A binder at this site has to cover a mixed surface, where leucines, alanines and a tyrosine on helices and a nearby loop lie among histidines and charged side chains. Burying the nonpolar parts is generally favorable, but any polar group buried along with them needs a partner to replace the water it loses. The target is a helix-turn-helix transcriptional regulator from Rhodocyclaceae, possibly just one domain of it, and the binder is a nanobody. All structures and outcomes here are computed predictions, with no assay behind them.

Target sequence: MNQTTANNRKSKHNRSPLSLEALYHYRRALGENQSKFWGRFGVTQSGGSRYENGREVPEPTQLLLALRHLGRIDDADLSAARKYLARSARKGA

Starting nanobody: EVQLVESGGGLVQAGESLRLSCAASGSTEGIIIYGWYRQPPGKQREGVAAIAIDGSTNYAESVKGRFAISKANAKNTVYLQMNSLRPEDTAVYYCKVDDLFSGYWGQGTQVTVSS

The predicted pose of the binder on its target:
């Protein structure tokens, strides 16, 4: 019952649609190390390094990357969201 | 969406030069990598040269020292300067660009190098 589609495409490799070669050069063009670049998305340096080396990027992280790439959100938006979450996580009893 | 228009192909004699152009239009601000690929007759498409927005370039070994990729930022145009052409460089040459999530291909331009 397996259908072998004639066309080979990125989504058919059960991998993220994110272009890993472009991702590396995208970060490099910003002049940012992995800690700074990935930290804005809540990803550790080691997590970001693994993504750049082929580990599948989770869809929520892909969506944030896409929204920022498209200019729909900026670094101030991401910072505000992280600040809100940090305040929400800290609650007095 | 990005649209690509290649130009500059044609018939030349071995040893001559040719410059290919690829003009990008549409949502070009997100392009990260500009590249040239070629498909020789009866063979698979192969990478020729690429230039990334961080300035990195890469070339197929068979074209190093003879071909040069460059980009005119103000025109959203990438060029392939092909010097010392050989009959084995005969192929359909394709422009490709990559943004973060998608790749876009041109329709191709024929380059034929006669002996």
């Amino acid at each position: 019952m397996n259908q072998t589609t004639a066309n080979n495409r990125k989504s058919k490799h059960n991998r993220s649609p994110l272009s890993l070669e472009a991702l590396y050069h995208y970060r490099r063009a910003l002049g940012e190390n992995q800690s700074k670049f990935w930290g804005r998305f809540g990803v550790t340096q080691s997590g970001g390094s693994r993504y750049e080396n082929g580990r599948e990027v989770p869809e929520p992280t892909q969506l944030l990357l896409a929204l920022r790439h498209l200019g729909r959100i900026d670094d101030a938006d991401l910072s505000a969201a992280r600040k809100y979450l940090a305040r929400s996580a800290r609650k007095g009893a | 969406e990005v649209q690509l228009v290649e130009s500059g192909g044609g018939l030349v004699q071995a040893g001559e030069s040719l410059r290919l152009s690829c003009a990008a239009s549409g949502s070009t601000e997100g392009i990260i990598i500009y590249g040239w690929y070629r498909q020789p007759p009866g063979k698979q498409r192969e990478g020729v040269a690429a230039i990334a927005i961080d300035g990195s370039t890469n070339y197929a070994e068979s074209v190093k020292g003879r071909f040069a990729i460059s980009k005119a930022n103000a025109k959203n145009t990438v060029y392939l300067q092909m010097n010392s052409l050989r009959p084995e460089d005969t192929a359909v040459y394709y422009c490709k660009v990559d943004d973060l999530f998608s790749g876009y291909w041109g329709q191709g331009t024929q380059v034929t190098v006669s002996s």

Numbering runs sequentially along each chain rather than by an antibody scheme, and edits always refer to the binder. At the start, Ile32 and Ile33 in CDR1 lie against the helix carrying target Ala22, His25 and Tyr26. CDR2 meets the same helix through Ala52, Ile53 and Asp54, while Leu100 and Phe101 in CDR3 reach target His69 and Leu65 respectively. Each variant is built on the running best and compared with it.

Ile32Tyr/Ile33Val scores below the starting design. Tyr32 keeps contact with target His25 and Tyr26 and hydrogen-bonds to the backbone of target Ala22, but Val33 loses the isoleucine's hold on target Glu21 and Ala22. The pose shifts, and although Leu100 gains target Leu65, CDR2 gives up contacts at Ala52 and Ile53 and the Asp54 hydrogen bond. The bulky ring may be levering the binder out of place.

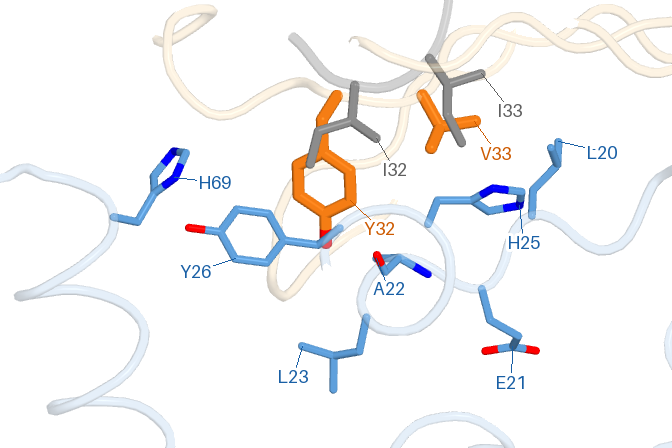
Ile32Tyr/Ile33Val near target Ala22, His25 and Tyr26, with old side chains gray, new ones orange and target residues blue. The close-ups each come from a single predicted structure, whose polar contacts are dashed; a bond that most other predictions lack is treated as absent in the text.

Gly30Met/Asp54Tyr/Leu100Glu scores far below the start, and the model cannot place it reliably. Tyrosine cannot reproduce the salt bridge from Asp54 to target Arg28, and glutamate puts a charge where Leu100 lay against target Tyr26 and His69. Either could be costly, as could adding bulk at Gly30, which only grazed that histidine.

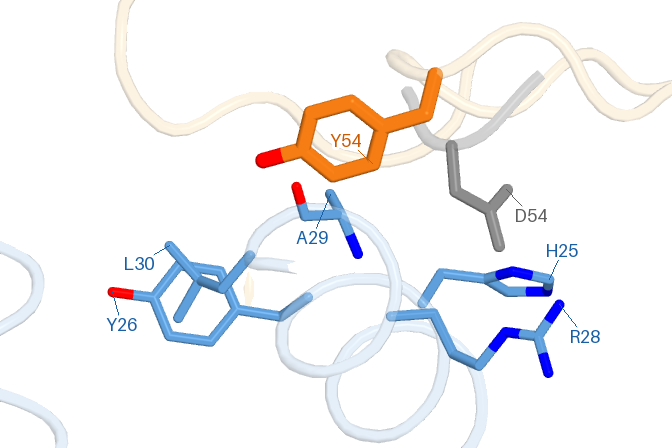
Asp54Tyr laid onto the earlier design's pose, beside target His25, Arg28 and Ala29.

Ser56Glu/Leu100Ser also lands far below, with no dependable binding geometry. Ser56 in CDR2 merely brushed target His25, so I suspect the loss of Leu100 more, since a small hydroxyl side chain covers little of a tyrosine ring.

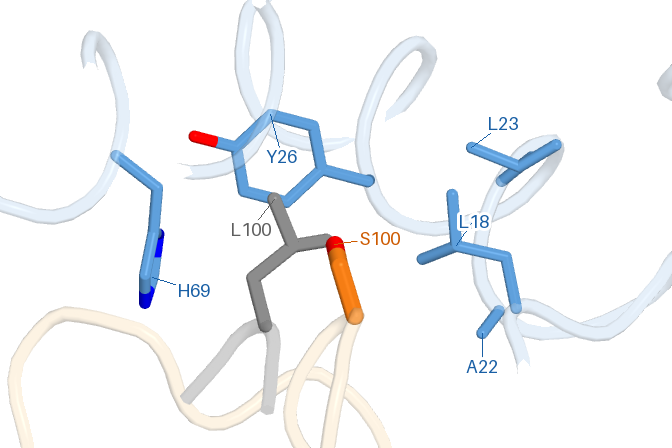
Leu100Ser with target Leu23, Tyr26 and His69.

With Ile33His/Leu100Arg, the score falls far below the start and the pose is uncertain. Both edits replace hydrocarbon at the interface with polar groups, which are probably expensive to bury near target Ala22 and Tyr26.

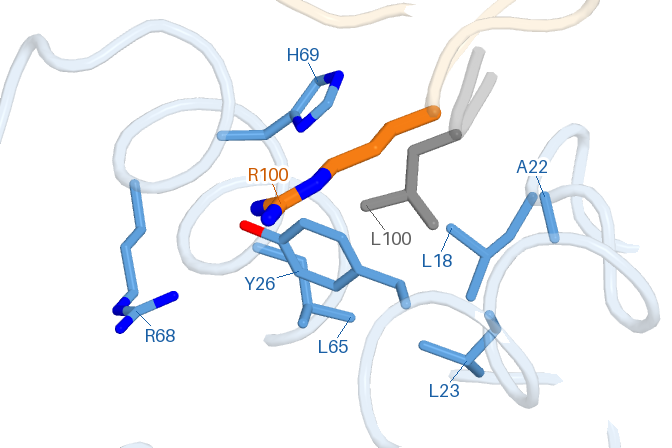
Leu100Arg laid onto the earlier design's pose, near target Tyr26, Arg68 and His69.

Glu29Ser/Ser56Ala/Asp98Leu scores above the start and becomes the running best. Binder position 29 in CDR1 has no steady contact before or after, Ala56 skims target His25 as the serine did, and Leu98 in CDR3 now just reaches target Ser19. Such light contacts explain little. Removing two negative charges might help near target Glu21, but no edit can be credited alone.

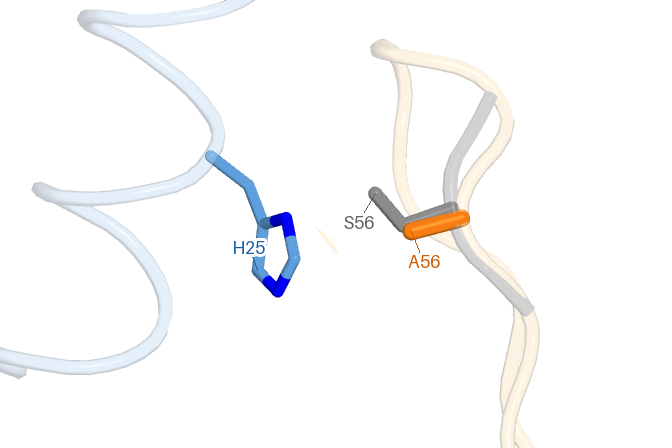
Ser56Ala next to target His25.

Ile33His/Leu100Ile/Phe101Met scores far below this new running best and yields no trustworthy pose. In the running best, Leu100 nestles among target Leu18, Ala22, Leu23, Tyr26 and His69, with a backbone-to-backbone hydrogen bond to target Ser19, while Phe101 covers target Leu18, Leu65 and Ala66. Both CDR3 replacements are hydrophobic, so shape may matter here, though His33 could also be responsible.

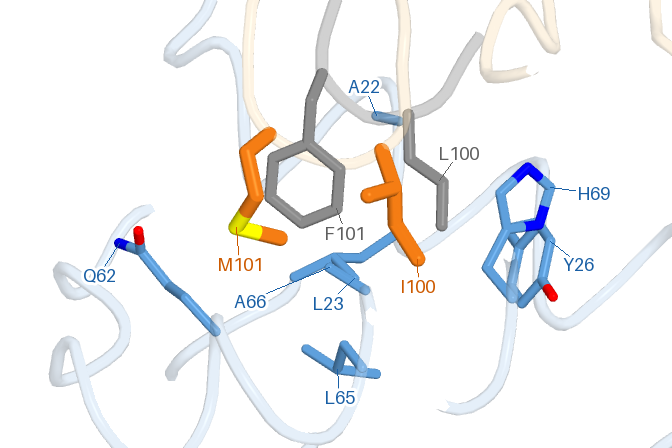
Leu100Ile/Phe101Met among target Leu23, Tyr26, Leu65 and Ala66.

Gly103Gln/Tyr104Lys scores above the running best, and both edits carry forward. Neither CDR3 position touches the target steadily before or after, but Gly30 gains a backbone hydrogen bond to target His69. The effect is presumably indirect, perhaps through loop conformation or overall charge.

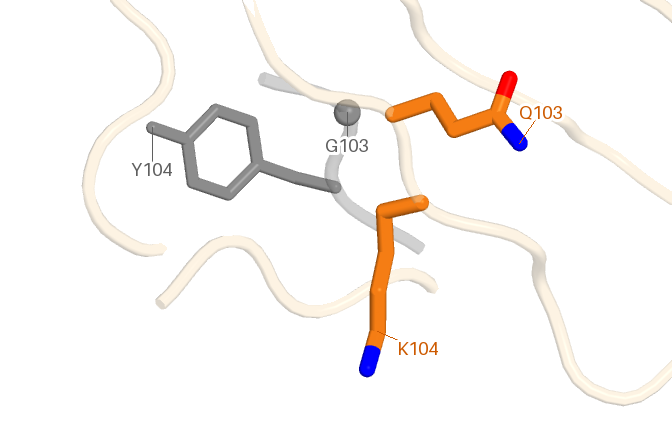
Gly103Gln/Tyr104Lys, with no target residue close enough to be drawn.

Gly30Lys/Asp54Glu/Leu100Val comes in below the running best. Lys30 rests against target His69 without the backbone hydrogen bond. Glu54 still hydrogen-bonds to target His25 but loses the salt bridge to target Arg28, suggesting that reach matters as well as charge. The shorter Val100 keeps the bond to target Ser19, yet of the leucine's packing partners retains only Leu23. Neighboring CDR3 residues pick up contacts with target Ala22 and His69, apparently too little to compensate.

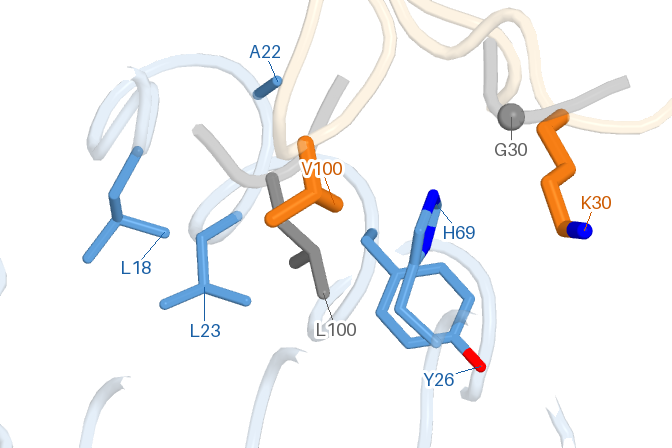
Leu100Val/Gly30Lys beside target Leu23, Tyr26 and His69.

Ala52Gly/Leu98Asn/Phe101Ile drops far below the running best. Without its methyl group, position 52 hardly reaches target His25, and Asn98 keeps only a faint touch on target Ser19. Ile101 sits against target Pro17 and Leu18, giving up the ring's contacts with Gln62, Leu65 and Ala66. The pose moves and the Gly30 hydrogen bond goes, which fits the idea that phenylalanine braces the binder across loop and helix.

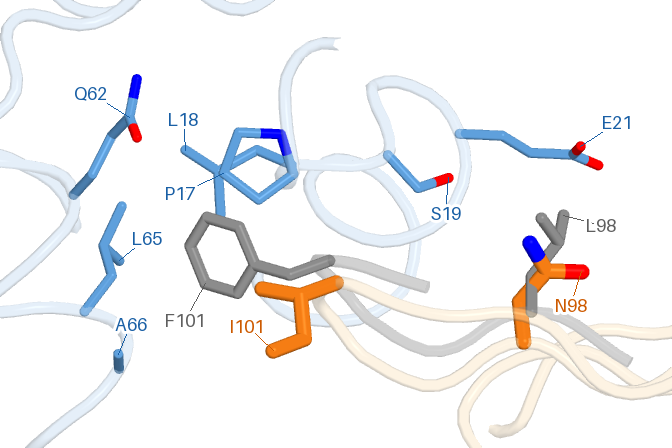
Phe101Ile/Leu98Asn near target Pro17, Leu18, Ser19 and Leu65.

For Gly30Ser/Phe101Ser the score is again far below, and the complex is poorly defined. Serine offers almost none of the nonpolar surface that Phe101 laid over target Leu18 and Leu65. At position 30, a side chain may also restrict the backbone that bonds to target His69.

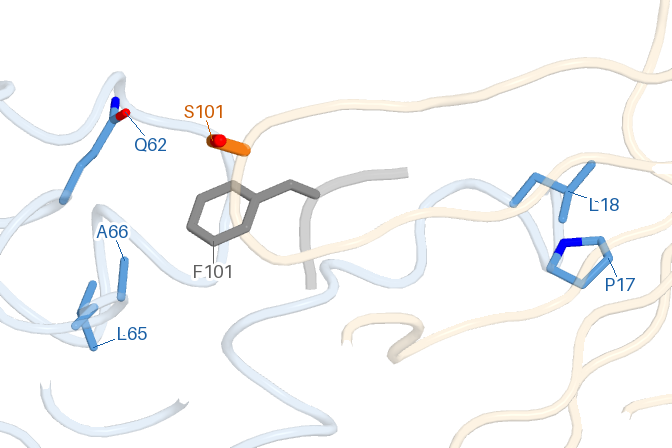
Phe101Ser with target Leu18, Gln62, Leu65 and Ala66.

Gly30Ser/Ile32Tyr scores far below the running best, without a credible pose. Ile32 had fitted against target Ala22, His25, Tyr26 and His69, a space that may not suit a long, rigid ring. Ser30 could again be contributing.

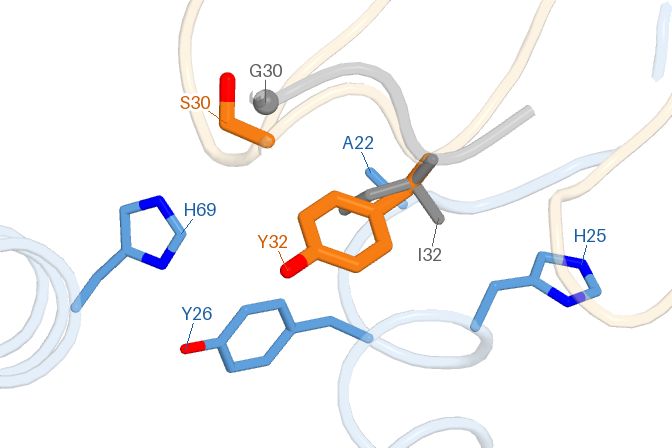
Ile32Tyr/Gly30Ser beside target Ala22, His25, Tyr26 and His69.

Asp54Arg/Asn58Gln/Phe101Leu ends up far below as well, its placement unresolved. Arg54 would face target Arg28, probably turning attraction into repulsion, and leucine has less reach than the Phe101 ring. Asn58 in CDR2 had only marginal contact with target Glu21, making it the weaker suspect.

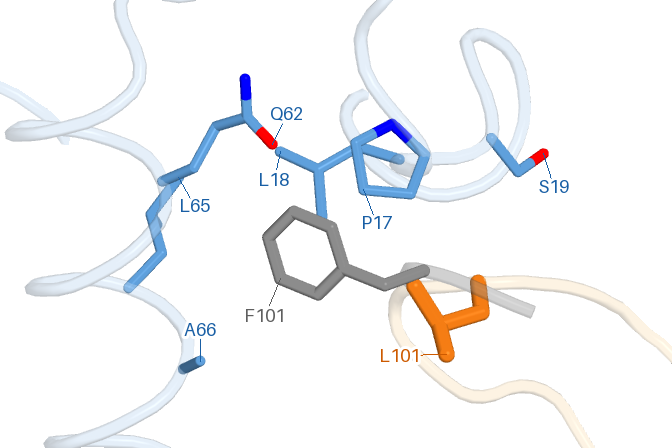
Phe101Leu near target Leu18, Gln62 and Leu65.

Ile53Val/Asp54Gly/Leu100Val scores far below the running best and settles into no reliable pose. All three side chains shrink, at positions that met target Ala29, Arg28 and Tyr26 respectively. Val100 still allowed a pose alongside Glu54, so removing the carboxylate and trimming Ile53 may account for the larger drop.

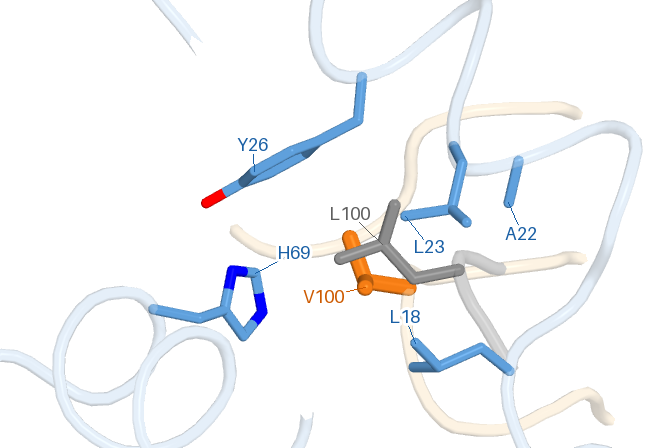
Leu100Val among target Leu18, Ala22, Leu23 and Tyr26.

Thr28Ile/Ile33Val/Thr57Ile scores above the running best and replaces it. Val33 keeps target Glu21 and His25 but releases Ala22, while Leu98 settles more firmly against Glu21. Binder positions 28 in CDR1 and 57 in CDR2 make no steady contact either way, so the gain has no clear source. Valine is evidently acceptable at 33 in this background, which points toward Tyr32 as the trouble in their earlier pairing.

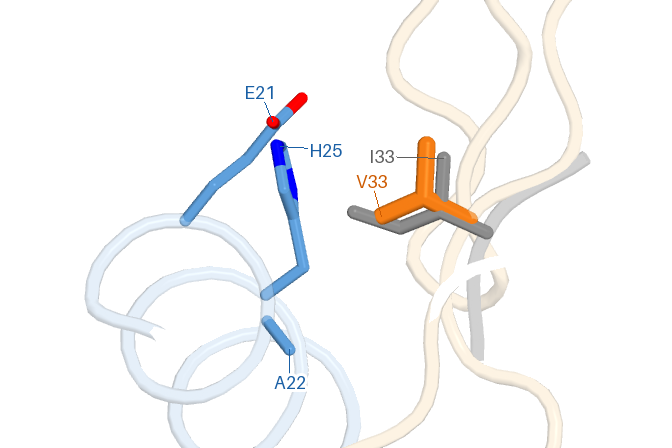
Ile33Val next to target Glu21, Ala22 and His25.

Ile53Val/Phe101Ile falls far below the updated running best. Val53 no longer holds target Ala29, and Ile101 again keeps only target Pro17 and Leu18, losing Gln62 and Ala66. As the pose shifts, Leu100 leaves target Leu23, and Asp99 in CDR3 loses the hydrogen bond it makes to target His69 in the running best. Both replacements seem too short for their jobs.

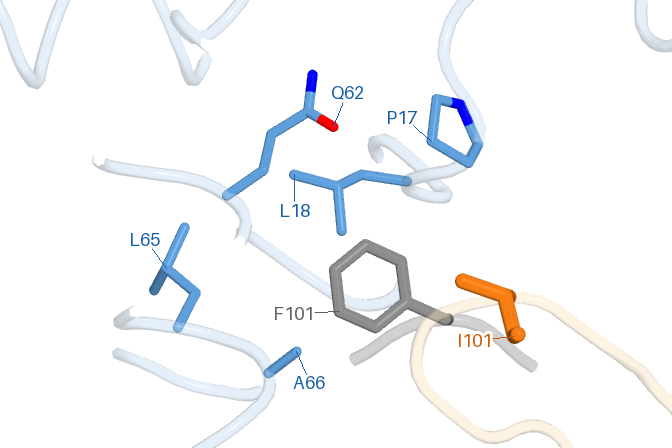
Phe101Ile with target Pro17, Leu18, Gln62 and Ala66.

The score for Ile32Gln/Asp99Leu/Phe101Asn is far below the running best, and no convincing pose emerges. Amides replace two central hydrophobic side chains, while Leu99 cannot accept a side-chain hydrogen bond from target His69. Each edit plausibly mismatches its surroundings.

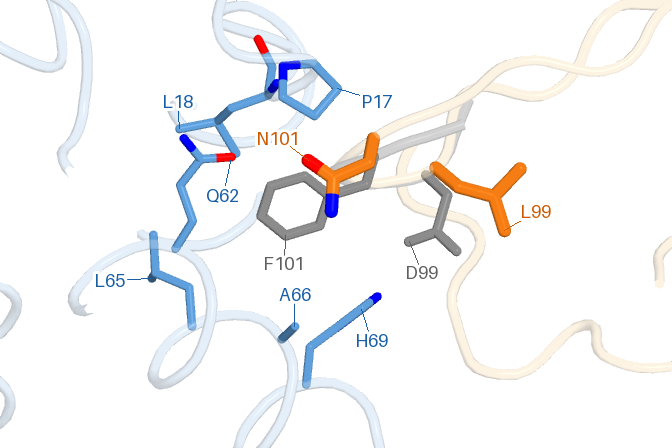
Phe101Asn/Asp99Leu laid onto the earlier design's pose, near target Leu18, Gln62 and His69.

Ile32Val/Leu98Ile scores far below the running best. Val32 meets the same target residues as the isoleucine, while Ile98 only skims target Ser19, Glu21 and Ala22, where leucine packed closely. Branching nearer the backbone may spoil that fit, but the contacts hardly explain so large a drop.

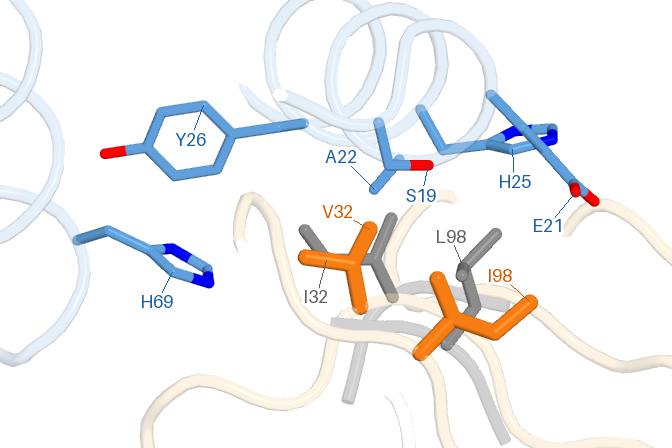
Ile32Val/Leu98Ile beside target Ser19, Glu21, Ala22 and Tyr26.

Asp99Thr/Leu100Met/Phe101Leu comes out far below the running best. Thr99 loses the hydrogen bond to target His69. Met100 reaches target Leu65 but gives up Leu18, Ala22 and the backbone bond to Ser19, and Leu101 retains only target Gln62. The binder shifts, with Gly30 and Ile32 losing their hold on target His69, so similar hydrophobicity appears to be no substitute for fit.

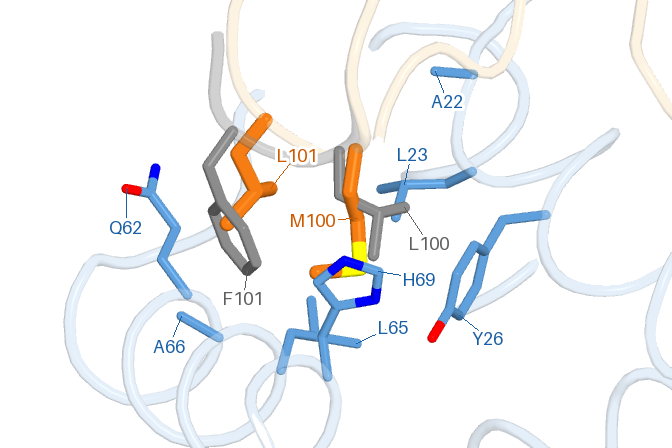
Leu100Met/Phe101Leu with the old binder laid onto the new pose, near target Leu23, Tyr26, Gln62 and Leu65.

The overall best carries Thr28Ile/Glu29Ser/Ile33Val/Ser56Ala/Thr57Ile/Asp98Leu/Gly103Gln/Tyr104Lys. It scores far above the start, and its predicted interface is confident.

Final nanobody: EVQLVESGGGLVQAGESLRLSCAASGSISGIIVYGWYRQPPGKQREGVAAIAIDGAINYAESVKGRFAISKANAKNTVYLQMNSLRPEDTAVYYCKVLDLFSQKWGQGTQVTVSS

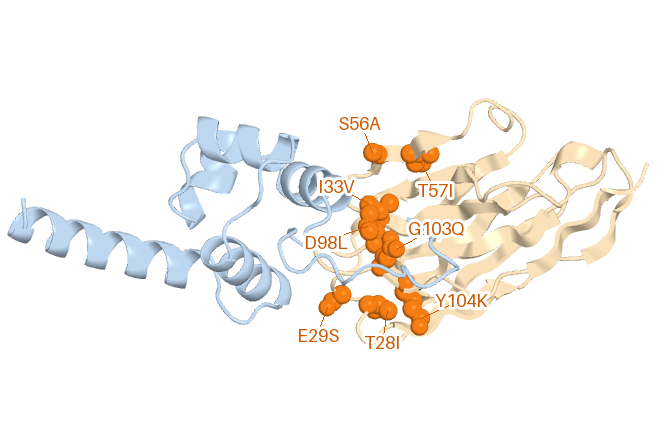
The whole final complex, with the target pale blue, the binder pale orange and side chains that differ from the start shown as orange spheres.

Since edits always came in groups, the preferences at single positions are inferences. The predictions favor a closely fitted hydrophobic center, with Leu100 among target Leu18, Ala22, Leu23 and Tyr26, the Phe101 ring spanning from target Pro17 and Leu18 to Gln62 and Ala66, and Ile32 against target His25 and Tyr26. Around it they favor leucine at 98, valine or isoleucine at 33, alanine at 52 and isoleucine at 53. The polar anchors are the short carboxylate of Asp54 for target His25 and Arg28, the Gly30 backbone and Asp99 for target His69, and the Leu100 backbone for target Ser19.

The predictions argue against polar or charged groups in the hydrophobic center, tyrosine at 32, and removing or reversing the charge at 54. Even conservative swaps at 32, 100 and 101 appear only in lower-scoring variants. The predicted gains come from leaving those anchors intact and editing the positions around them.